The binder, an antibody Fv, covers a patch of a DUF2513 domain-containing protein from Brucella where an exposed loop lies beside the charged face of a helix near the N-terminus. The heavy chain (VH) spans both features and reaches a lysine-rich helix farther along the sequence, while the light chain (VL) meets the far end of the loop. All structures and outcomes here come from computation, and none has been measured in the laboratory.

Target: MKLEIDLMRDLLLHIEESASDPISSLTDIVIPSWSKEQIDYHVLQAQEAGFLQAHIDTMPMPEDPMRIEVHYEVMRLTFAGHEFLSAIRQPKHWKVIKSGAKGLGLASLSAIGSFAQAYAKSQIEKHFGVQI

Starting design: VH: EVQLVQSGAEVKKPGESLKISCKGSGYKFSKSTISWVRQMPGKGLEWMGFIYAPYDTENYAPSFQGQVTISADKSISTAYLQWSSLKASDTAMYYCARLSQSDHRFYLDSWGQGTLVTVSS VL: DIQMTQSPSSLSASVGDRVTITCRASQSISSYLAWYQQKPGKAPKLLIYAASSLQSGVPSRFSGSGSGTDFTLTISSLQPEDFATYYCQQSYDYVSTFGQGTKVEIK

In silico complex, binder last:
Amino acid sequence: MKLEIDLMRDLLLHIEESASDPISSLTDIVIPSWSKEQIDYHVLQAQEAGFLQAHIDTMPMPEDPMRIEVHYEVMRLTFAGHEFLSAIRQPKHWKVIKSGAKGLGLASLSAIGSFAQAYAKSQIEKHFGVQI
Amino acid sequence: EVQLVQSGAEVKKPGESLKISCKGSGYKFSKSTISWVRQMPGKGLEWMGFIYAPYDTENYAPSFQGQVTISADKSISTAYLQWSSLKASDTAMYYCARLSQSDHRFYLDSWGQGTLVTVSS
Amino acid sequence: DIQMTQSPSSLSASVGDRVTITCRASQSISSYLAWYQQKPGKAPKLLIYAASSLQSGVPSRFSGSGSGTDFTLTISSLQPEDFATYYCQQSYDYVSTFGQGTKVEIK
Repeated sequence: MKLEIDLMRDLLLHIEESASDPISSLTDIVIPSWSKEQIDYHVLQAQEAGFLQAHIDTMPMPEDPMRIEVHYEVMRLTFAGHEFLSAIRQPKHWKVIKSGAKGLGLASLSAIGSFAQAYAKSQIEKHFGVQI
Repeated sequence: EVQLVQSGAEVKKPGESLKISCKGSGYKFSKSTISWVRQMPGKGLEWMGFIYAPYDTENYAPSFQGQVTISADKSISTAYLQWSSLKASDTAMYYCARLSQSDHRFYLDSWGQGTLVTVSS
Repeated sequence: DIQMTQSPSSLSASVGDRVTITCRASQSISSYLAWYQQKPGKAPKLLIYAASSLQSGVPSRFSGSGSGTDFTLTISSLQPEDFATYYCQQSYDYVSTFGQGTKVEIK
């Protein structure tokens, strides 16, 4: 399963928007352009990256052991999740970050996050005419 | 009832720009995905890409990447397909279609009437 | 990209005939397959989603079957309004693809 950076961004945005109730959790996230399997994989990747406060179980499907069944309860984004999202939230900035990450061959969330933070810093310096 | 109403037919010359529209009604456009589909004269359907309106996430089939721009304006429930420089090979019918909203289904359940674009050299 | 191959590319049939159209994926797409009907000069219309689920308002003479790589659209008793071109579409990958189409004509 391939890491899709557009799905990761949409997933984090969806969780932030949906997790306003402190006693609720998300158990079946639907993002229309993406399959259940793609979403489940990205939930796993986001938790591994430290972006989610969640409980996640994986097991072989009873009917098809070659497939993985994923059960999750996502409560909210972590502090690290919010920081990652803040750098990629704005659509105009995201278009640049996505293009730059592809052009540089960046394949990990850590590398993409570092690139996005550098881009965000450059935009602050340009806007305010200062060096940070 | 769900409706997608597209802008009218266009006749253009190679090198000109064009932006065609797709206005949605009867559902929450701001929570939806719109796909664009090309049909060249006498040919089959070609999926071009989509815009996910909630977060302005667009993506393209590889053959259309860099050839067109897909965008949306949620305030007027409208999706767009745009060329910066048309080619004669862009002559086709262009459909917008809405992606289904439930159960990880992303099948095109409502379609616009189509916009015929003619680019004559 | 996932290639979708329809068979046959065209067929002739009479009203009342049972019609079968097949669609083959270049790799497994599970059940992420839809069937569309397109009449001349009209936009496509969704018939079947998730390989076998009938869209609301579609007559029960239409049915879909299959999983993995091989899929079938069946029209149990062809009606005059069913003469059209039929397309399959995979949506397993976020880059979706259509089959080339199957034209159903009056014999």

Numbering is sequential along each chain. Binder residues carry a VH or VL label, and unlabelled residues belong to the target. Each round is compared with the template, the best design up to that point.

## Round 1: VH Y55→T

VH Y55, in CDR-H2, lies along the N-terminal helix. It packs against D10, L13 and H14, and hydrogen-bonds to E17 and, through its backbone, to R9. The substitution is predicted to destabilize the complex. The variant has no reliable pose, so its contacts cannot be read. Threonine keeps a hydroxyl but is probably too short to cover the same stretch of helix.

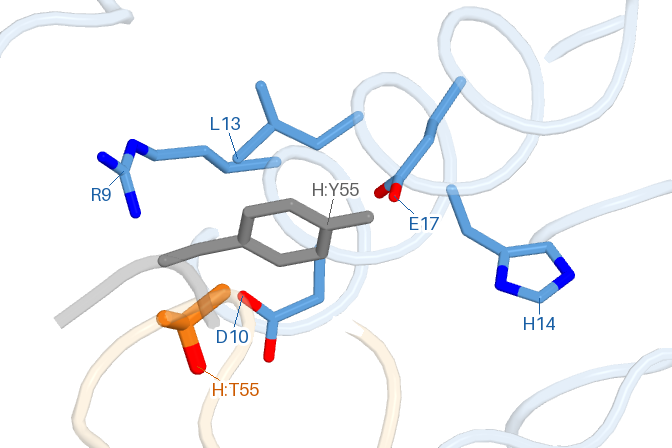
VH Y55→T is shown with the old side chain in gray, the new one in orange, and target residues R9, D10, L13, H14 and E17 in blue. Here and below, any dashes link polar atoms that lie close in one sampled model; some don't hold up in repeat predictions, and the text doesn't count them.

## Round 2: VH L99→I + VL Y32→V

VH L99, in CDR-H3, rests on P32 and S33 of the target loop. VL Y32, in CDR-L1, touches S35 and E37 and hydrogen-bonds to the latter. By the model, this variant is less likely to bind, and it cannot be placed with confidence. Valine lacks tyrosine's ring and hydroxyl, and isoleucine branches closer to the backbone than leucine. Either change could spoil the fit to the loop.

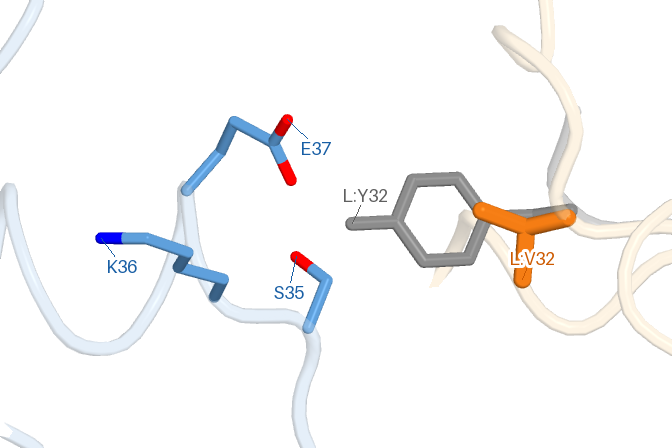
VL Y32→V is shown near S35, K36 and E37, with the variant laid onto the earlier design's pose.

## Round 3: VH Y55→N + VH D56→M

VH Y55 covers the helix from R9 to E17, and its neighbor VH D56 packs against P91. Together the substitutions are predicted to destabilize the complex, and no dependable pose emerges. Losing the ring may matter, as in round 1, but so may removing a negative charge near the target's lysines.

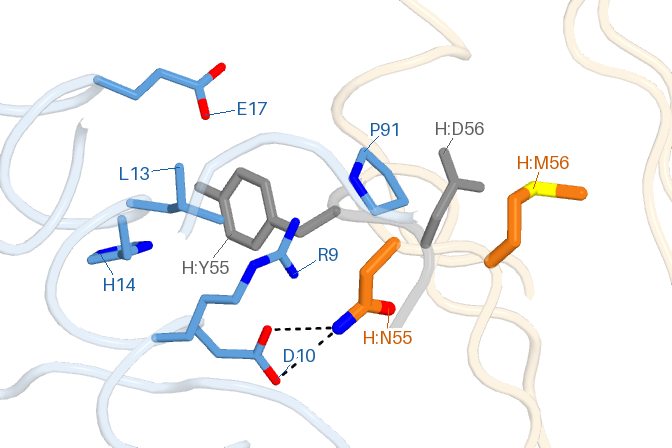
VH Y55→N + VH D56→M is shown with R9, D10, L13, H14, E17 and P91.

## Round 4: VL S30→Y

VL S30, in CDR-L1, only grazes R67. With tyrosine there, the model finds binding about as likely as before, and the template stays. The ring packs against R67, and VH E58 gains a contact with K95. Aromatic rings often lie well against arginine, but this contact may be too peripheral to matter.

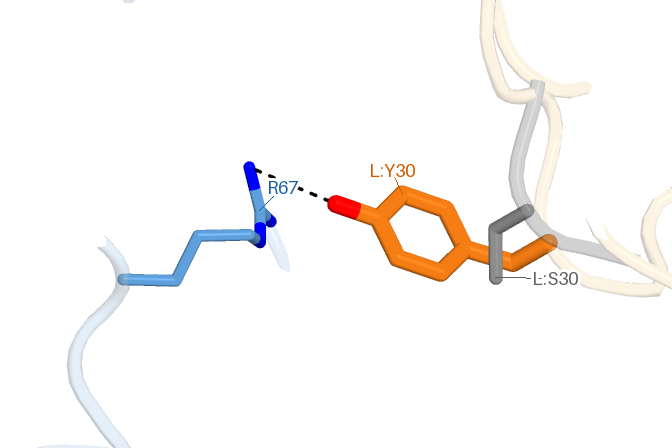
VL S30→Y is shown beside R67.

## Round 5: VH P54→K

VH P54, in CDR-H2, has no lasting contact with the target. Lysine is predicted to stabilize the complex greatly, and this variant becomes the template. VH K54 forms a salt bridge with E17. Elsewhere, VH T33 packs against P32 and the backbone of VH D56 hydrogen-bonds to K95. The new charge pair is the likeliest cause, though removing proline's backbone constraint may also help CDR-H2 settle.

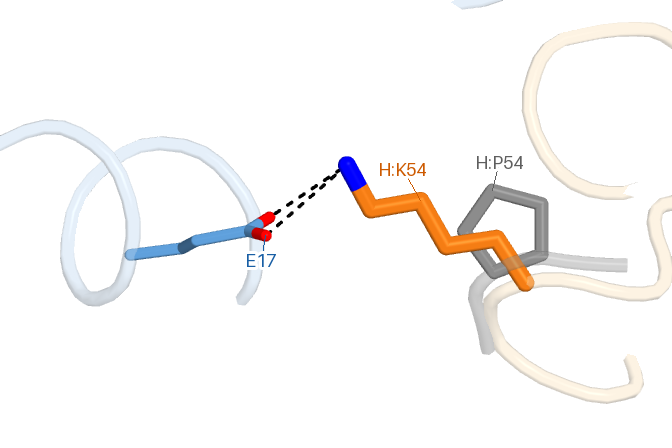
VH P54→K is shown beside E17.

## Round 6: VH Y55→T

Now next to VH K54, VH Y55 still contacts R9, D10, L13 and E17, and it hydrogen-bonds to the backbone of H14. The threonine variant is less likely to bind, by the model, and is set aside. It keeps the backbone bond to R9, packs against D10 and L13, and adds a hydrogen bond to D10, but reaches neither H14 nor E17. VH T33 also loses hold of P32 and S33. The shorter reach, the looser grip on the loop, or both may account for the cost.

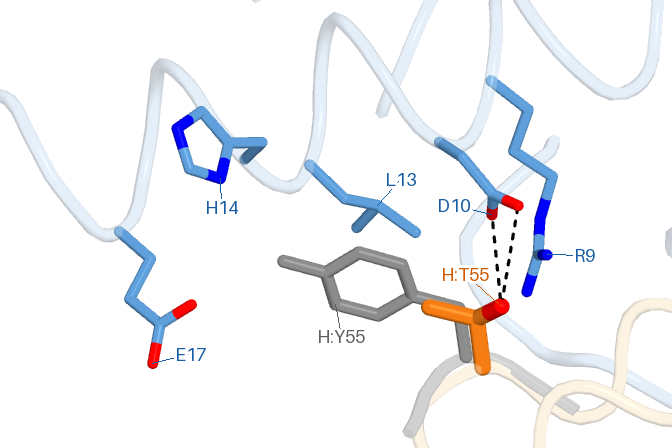
VH Y55→T is shown with R9, D10, L13, H14 and E17.

## Round 7: VH E58→D

VH E58, in CDR-H2, makes a salt bridge with K95 and a backbone hydrogen bond to K98. Shortening it is predicted to stabilize the complex, so the substitution joins the template. VH D58 keeps both interactions and adds a salt bridge with K98, while VH N59 regains a hydrogen bond to D6. The charge is unchanged, which suggests that geometry matters: the shorter side chain appears to hold its carboxylate where both lysines can reach it.

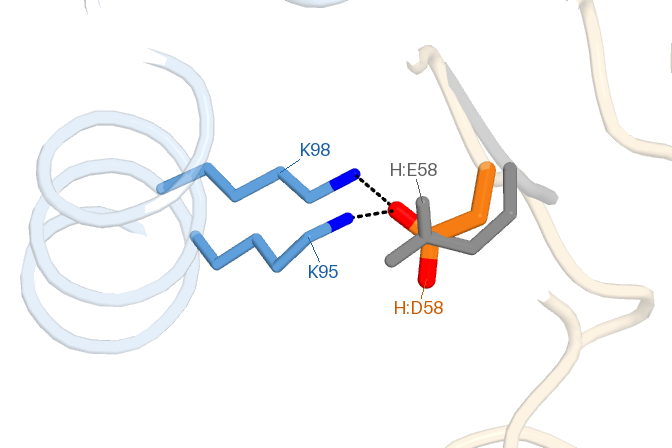
VH E58→D is shown with K95 and K98.

## Round 8: VH Q101→I

VH Q101, in CDR-H3, makes no consistent target contact. Isoleucine is predicted to leave the stability of the complex about the same and is not kept. It packs against V30 and P32, a reasonable nonpolar match, but perhaps adds little on a loop that other CDR-H3 residues already cover.

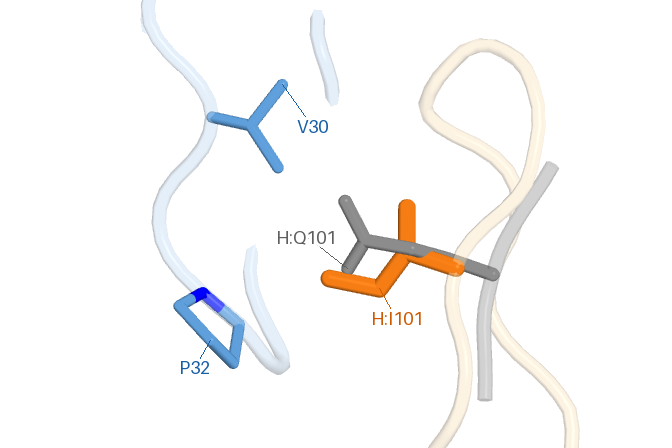
VH Q101→I is shown with V30 and P32.

## Round 9: VH H104→Y

VH H104, in CDR-H3, hydrogen-bonds to D28 and packs against V30 and K36. The model rates the tyrosine variant about as likely to bind, so the template is unchanged. Tyrosine hydrogen-bonds to the backbone of D28 and I29 and packs against I29, V30, K36 and I39. Either polar ring seems to suit the site, and the contacts do not explain why the wider footprint brings no gain.

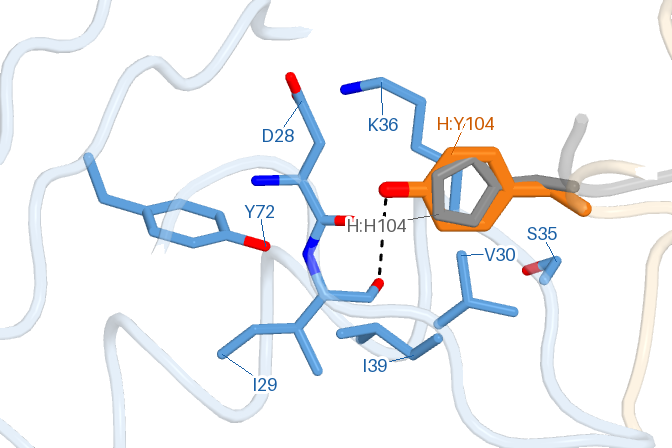
VH H104→Y is shown with D28, I29, V30, K36 and I39.

## Round 10: VH D103→G + VL Y94→G

VH D103, in CDR-H3, just brushes V30, while VL Y94, in CDR-L3, packs against E4 and W34. The double glycine variant is more likely to bind, by the model, and becomes the template.

VH G103 remains only lightly in touch with V30. VL G94 forms a backbone-to-backbone hydrogen bond with S33, and VL Y92 forms another with S35 and packs against it. In exchange, VH T33 loses P32 and S33, and VH F50 loses W34. Removing the ring may let CDR-L3 pair with the loop's backbone, and removing the aspartate may ease repulsion from D28. Neither substitution is tested alone, so the credit cannot be divided.

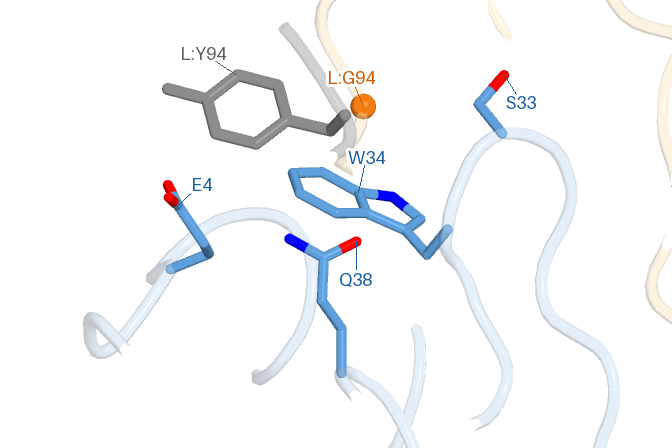
VL Y94→G is shown with E4, S33, W34 and Q38.

## Round 11: VH Y55→T + VL Y92→F

VH Y55 holds its usual place on the helix. VL Y92 packs against S35 and E37 and uses its backbone to hydrogen-bond to S35. The pair is predicted to make little difference to stability and is not adopted. VH T55 again gives up H14 and E17 and bonds to D10, against which VH Y52 now packs in place of VH T57. VL F92 loses the backbone-to-backbone bond but keeps its other contacts, suggesting that the hydroxyl there contributes little.

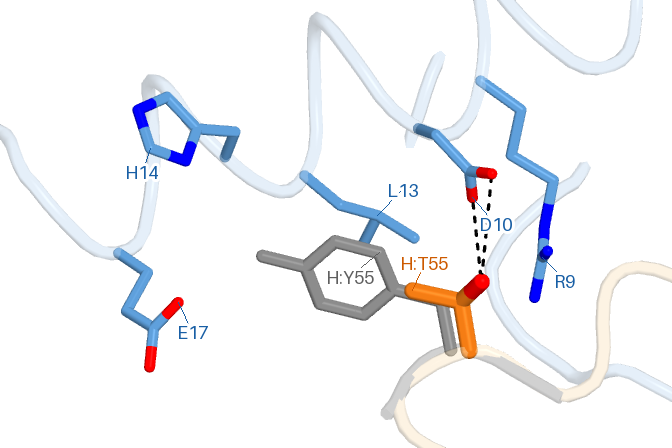
VH Y55→T is shown with R9, D10, L13, H14 and E17.

## Round 12: VH Q101→M

In this template VH Q101 lightly touches V30 and P32. Methionine makes binding neither clearly more nor less likely, by the model, and glutamine stays. The new side chain packs against P32. As with isoleucine, extra nonpolar contact here seems to be worth little.

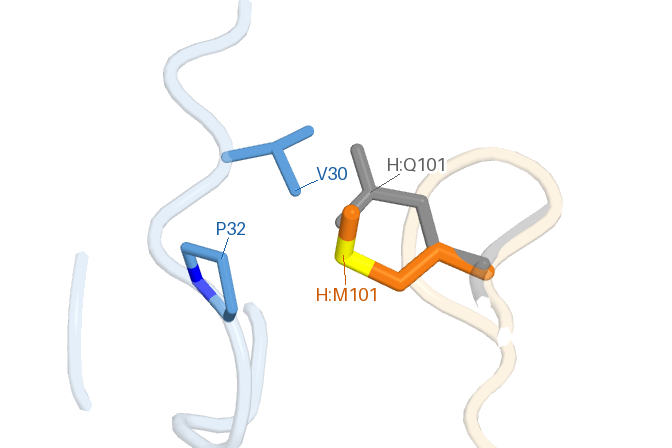
VH Q101→M is shown with V30 and P32.

## Round 13: VH Y52→W

VH Y52, in CDR-H2, packs against P32. Tryptophan is predicted to destabilize the complex severely and is rejected. The model finds no trustworthy pose for the variant. Since this position lies between the target's loop and helix, the larger ring system plausibly has no room.

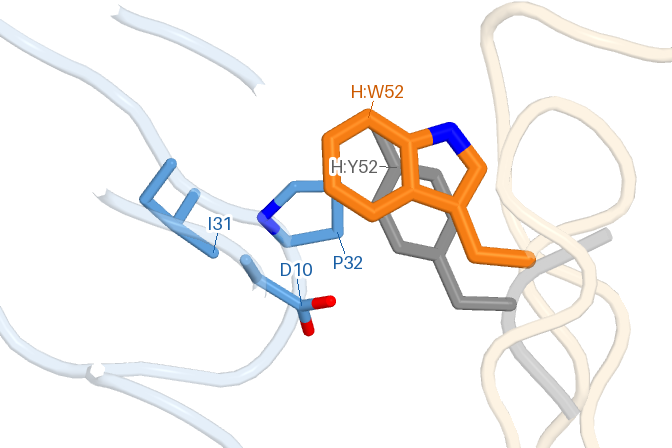
VH Y52→W is shown with D10, I31 and P32.

## Round 14: VH Y55→T

VH Y55 still contacts R9, D10, L13, H14 and E17. On this template, threonine alone leaves the predicted stability essentially unchanged, and tyrosine stays. The contacts around it shift as in round 11, with H14 and E17 lost and a hydrogen bond to D10 gained. A substitution that is costly in rounds 1 and 6 is thus tolerated here, possibly because the contacts acquired since then make the binder less dependent on this ring.

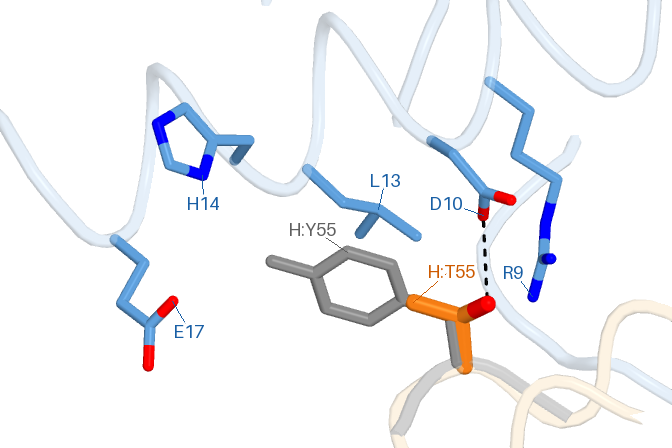
VH Y55→T is shown with R9, D10, L13, H14 and E17.

## Round 15: VH F106→H

VH F106, in CDR-H3, lies across V30, P32, S33 and W34. By the model, the histidine variant is about equally likely to bind, so the template stands. The smaller ring keeps S33 and W34 but loses V30 and P32. VH F50 regains contact with W34, which may compensate.

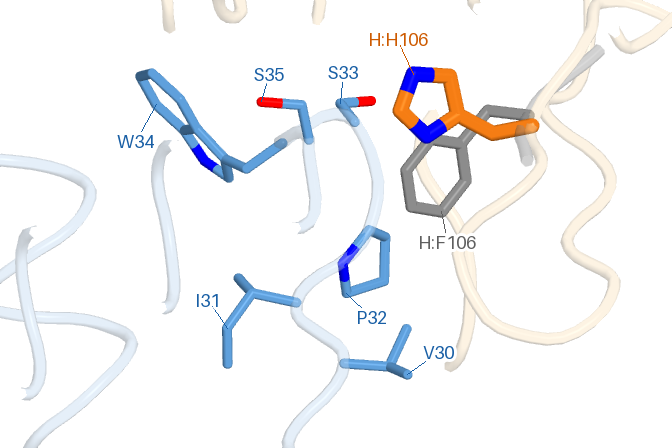
VH F106→H is shown with V30, P32, S33 and W34.

## What the predictions favor

The best design is the template from round 10, carrying VH P54→K + VH E58→D + VH D103→G + VL Y94→G. It has a confidently modelled interface and is far more likely to bind than the starting design, by the model.

Final design: VH: EVQLVQSGAEVKKPGESLKISCKGSGYKFSKSTISWVRQMPGKGLEWMGFIYAKYDTDNYAPSFQGQVTISADKSISTAYLQWSSLKASDTAMYYCARLSQSGHRFYLDSWGQGTLVTVSS VL: DIQMTQSPSSLSASVGDRVTITCRASQSISSYLAWYQQKPGKAPKLLIYAASSLQSGVPSRFSGSGSGTDFTLTISSLQPEDFATYYCQQSYDGVSTFGQGTKVEIK

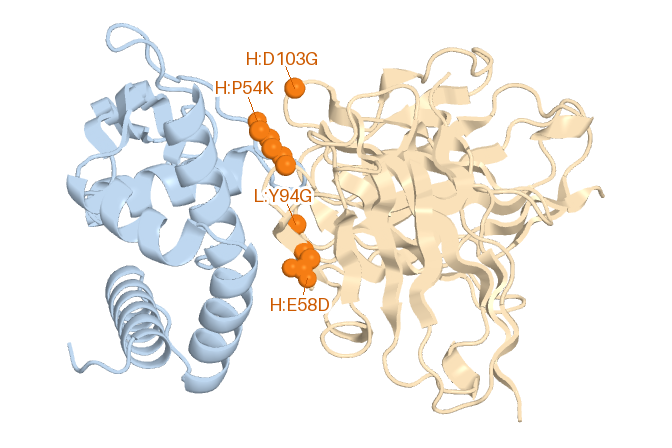
The whole final complex is shown with the target in pale blue, the binder in pale orange, and the side chains that differ from the start as orange spheres.

On the helices, the predictions favor well-placed complementary charges: lysine at VH 54 for E17, and aspartate rather than glutamate at VH 58 for K95 and K98. Tyrosine is the safer choice at VH 55, since threonine matches it only on the most developed template. VH T57, never varied, hydrogen-bonds to R9 and D10.

On the loop, the favored arrangement has VH Y52 and VH L99 against P32, a polar ring at VH 104 near D28, and a ring at VH 106 against W34. The CDR-L3 backbone pairs with S33 and S35, with the glycines at VL 94 and VH 103 supported only as a pair.

The changes to avoid are tryptophan at VH 52 and the combinations VH L99→I + VL Y32→V and VH Y55→N + VH D56→M. Extra packing at VL 30, VH 101 or VH 104 brings no clear predicted benefit.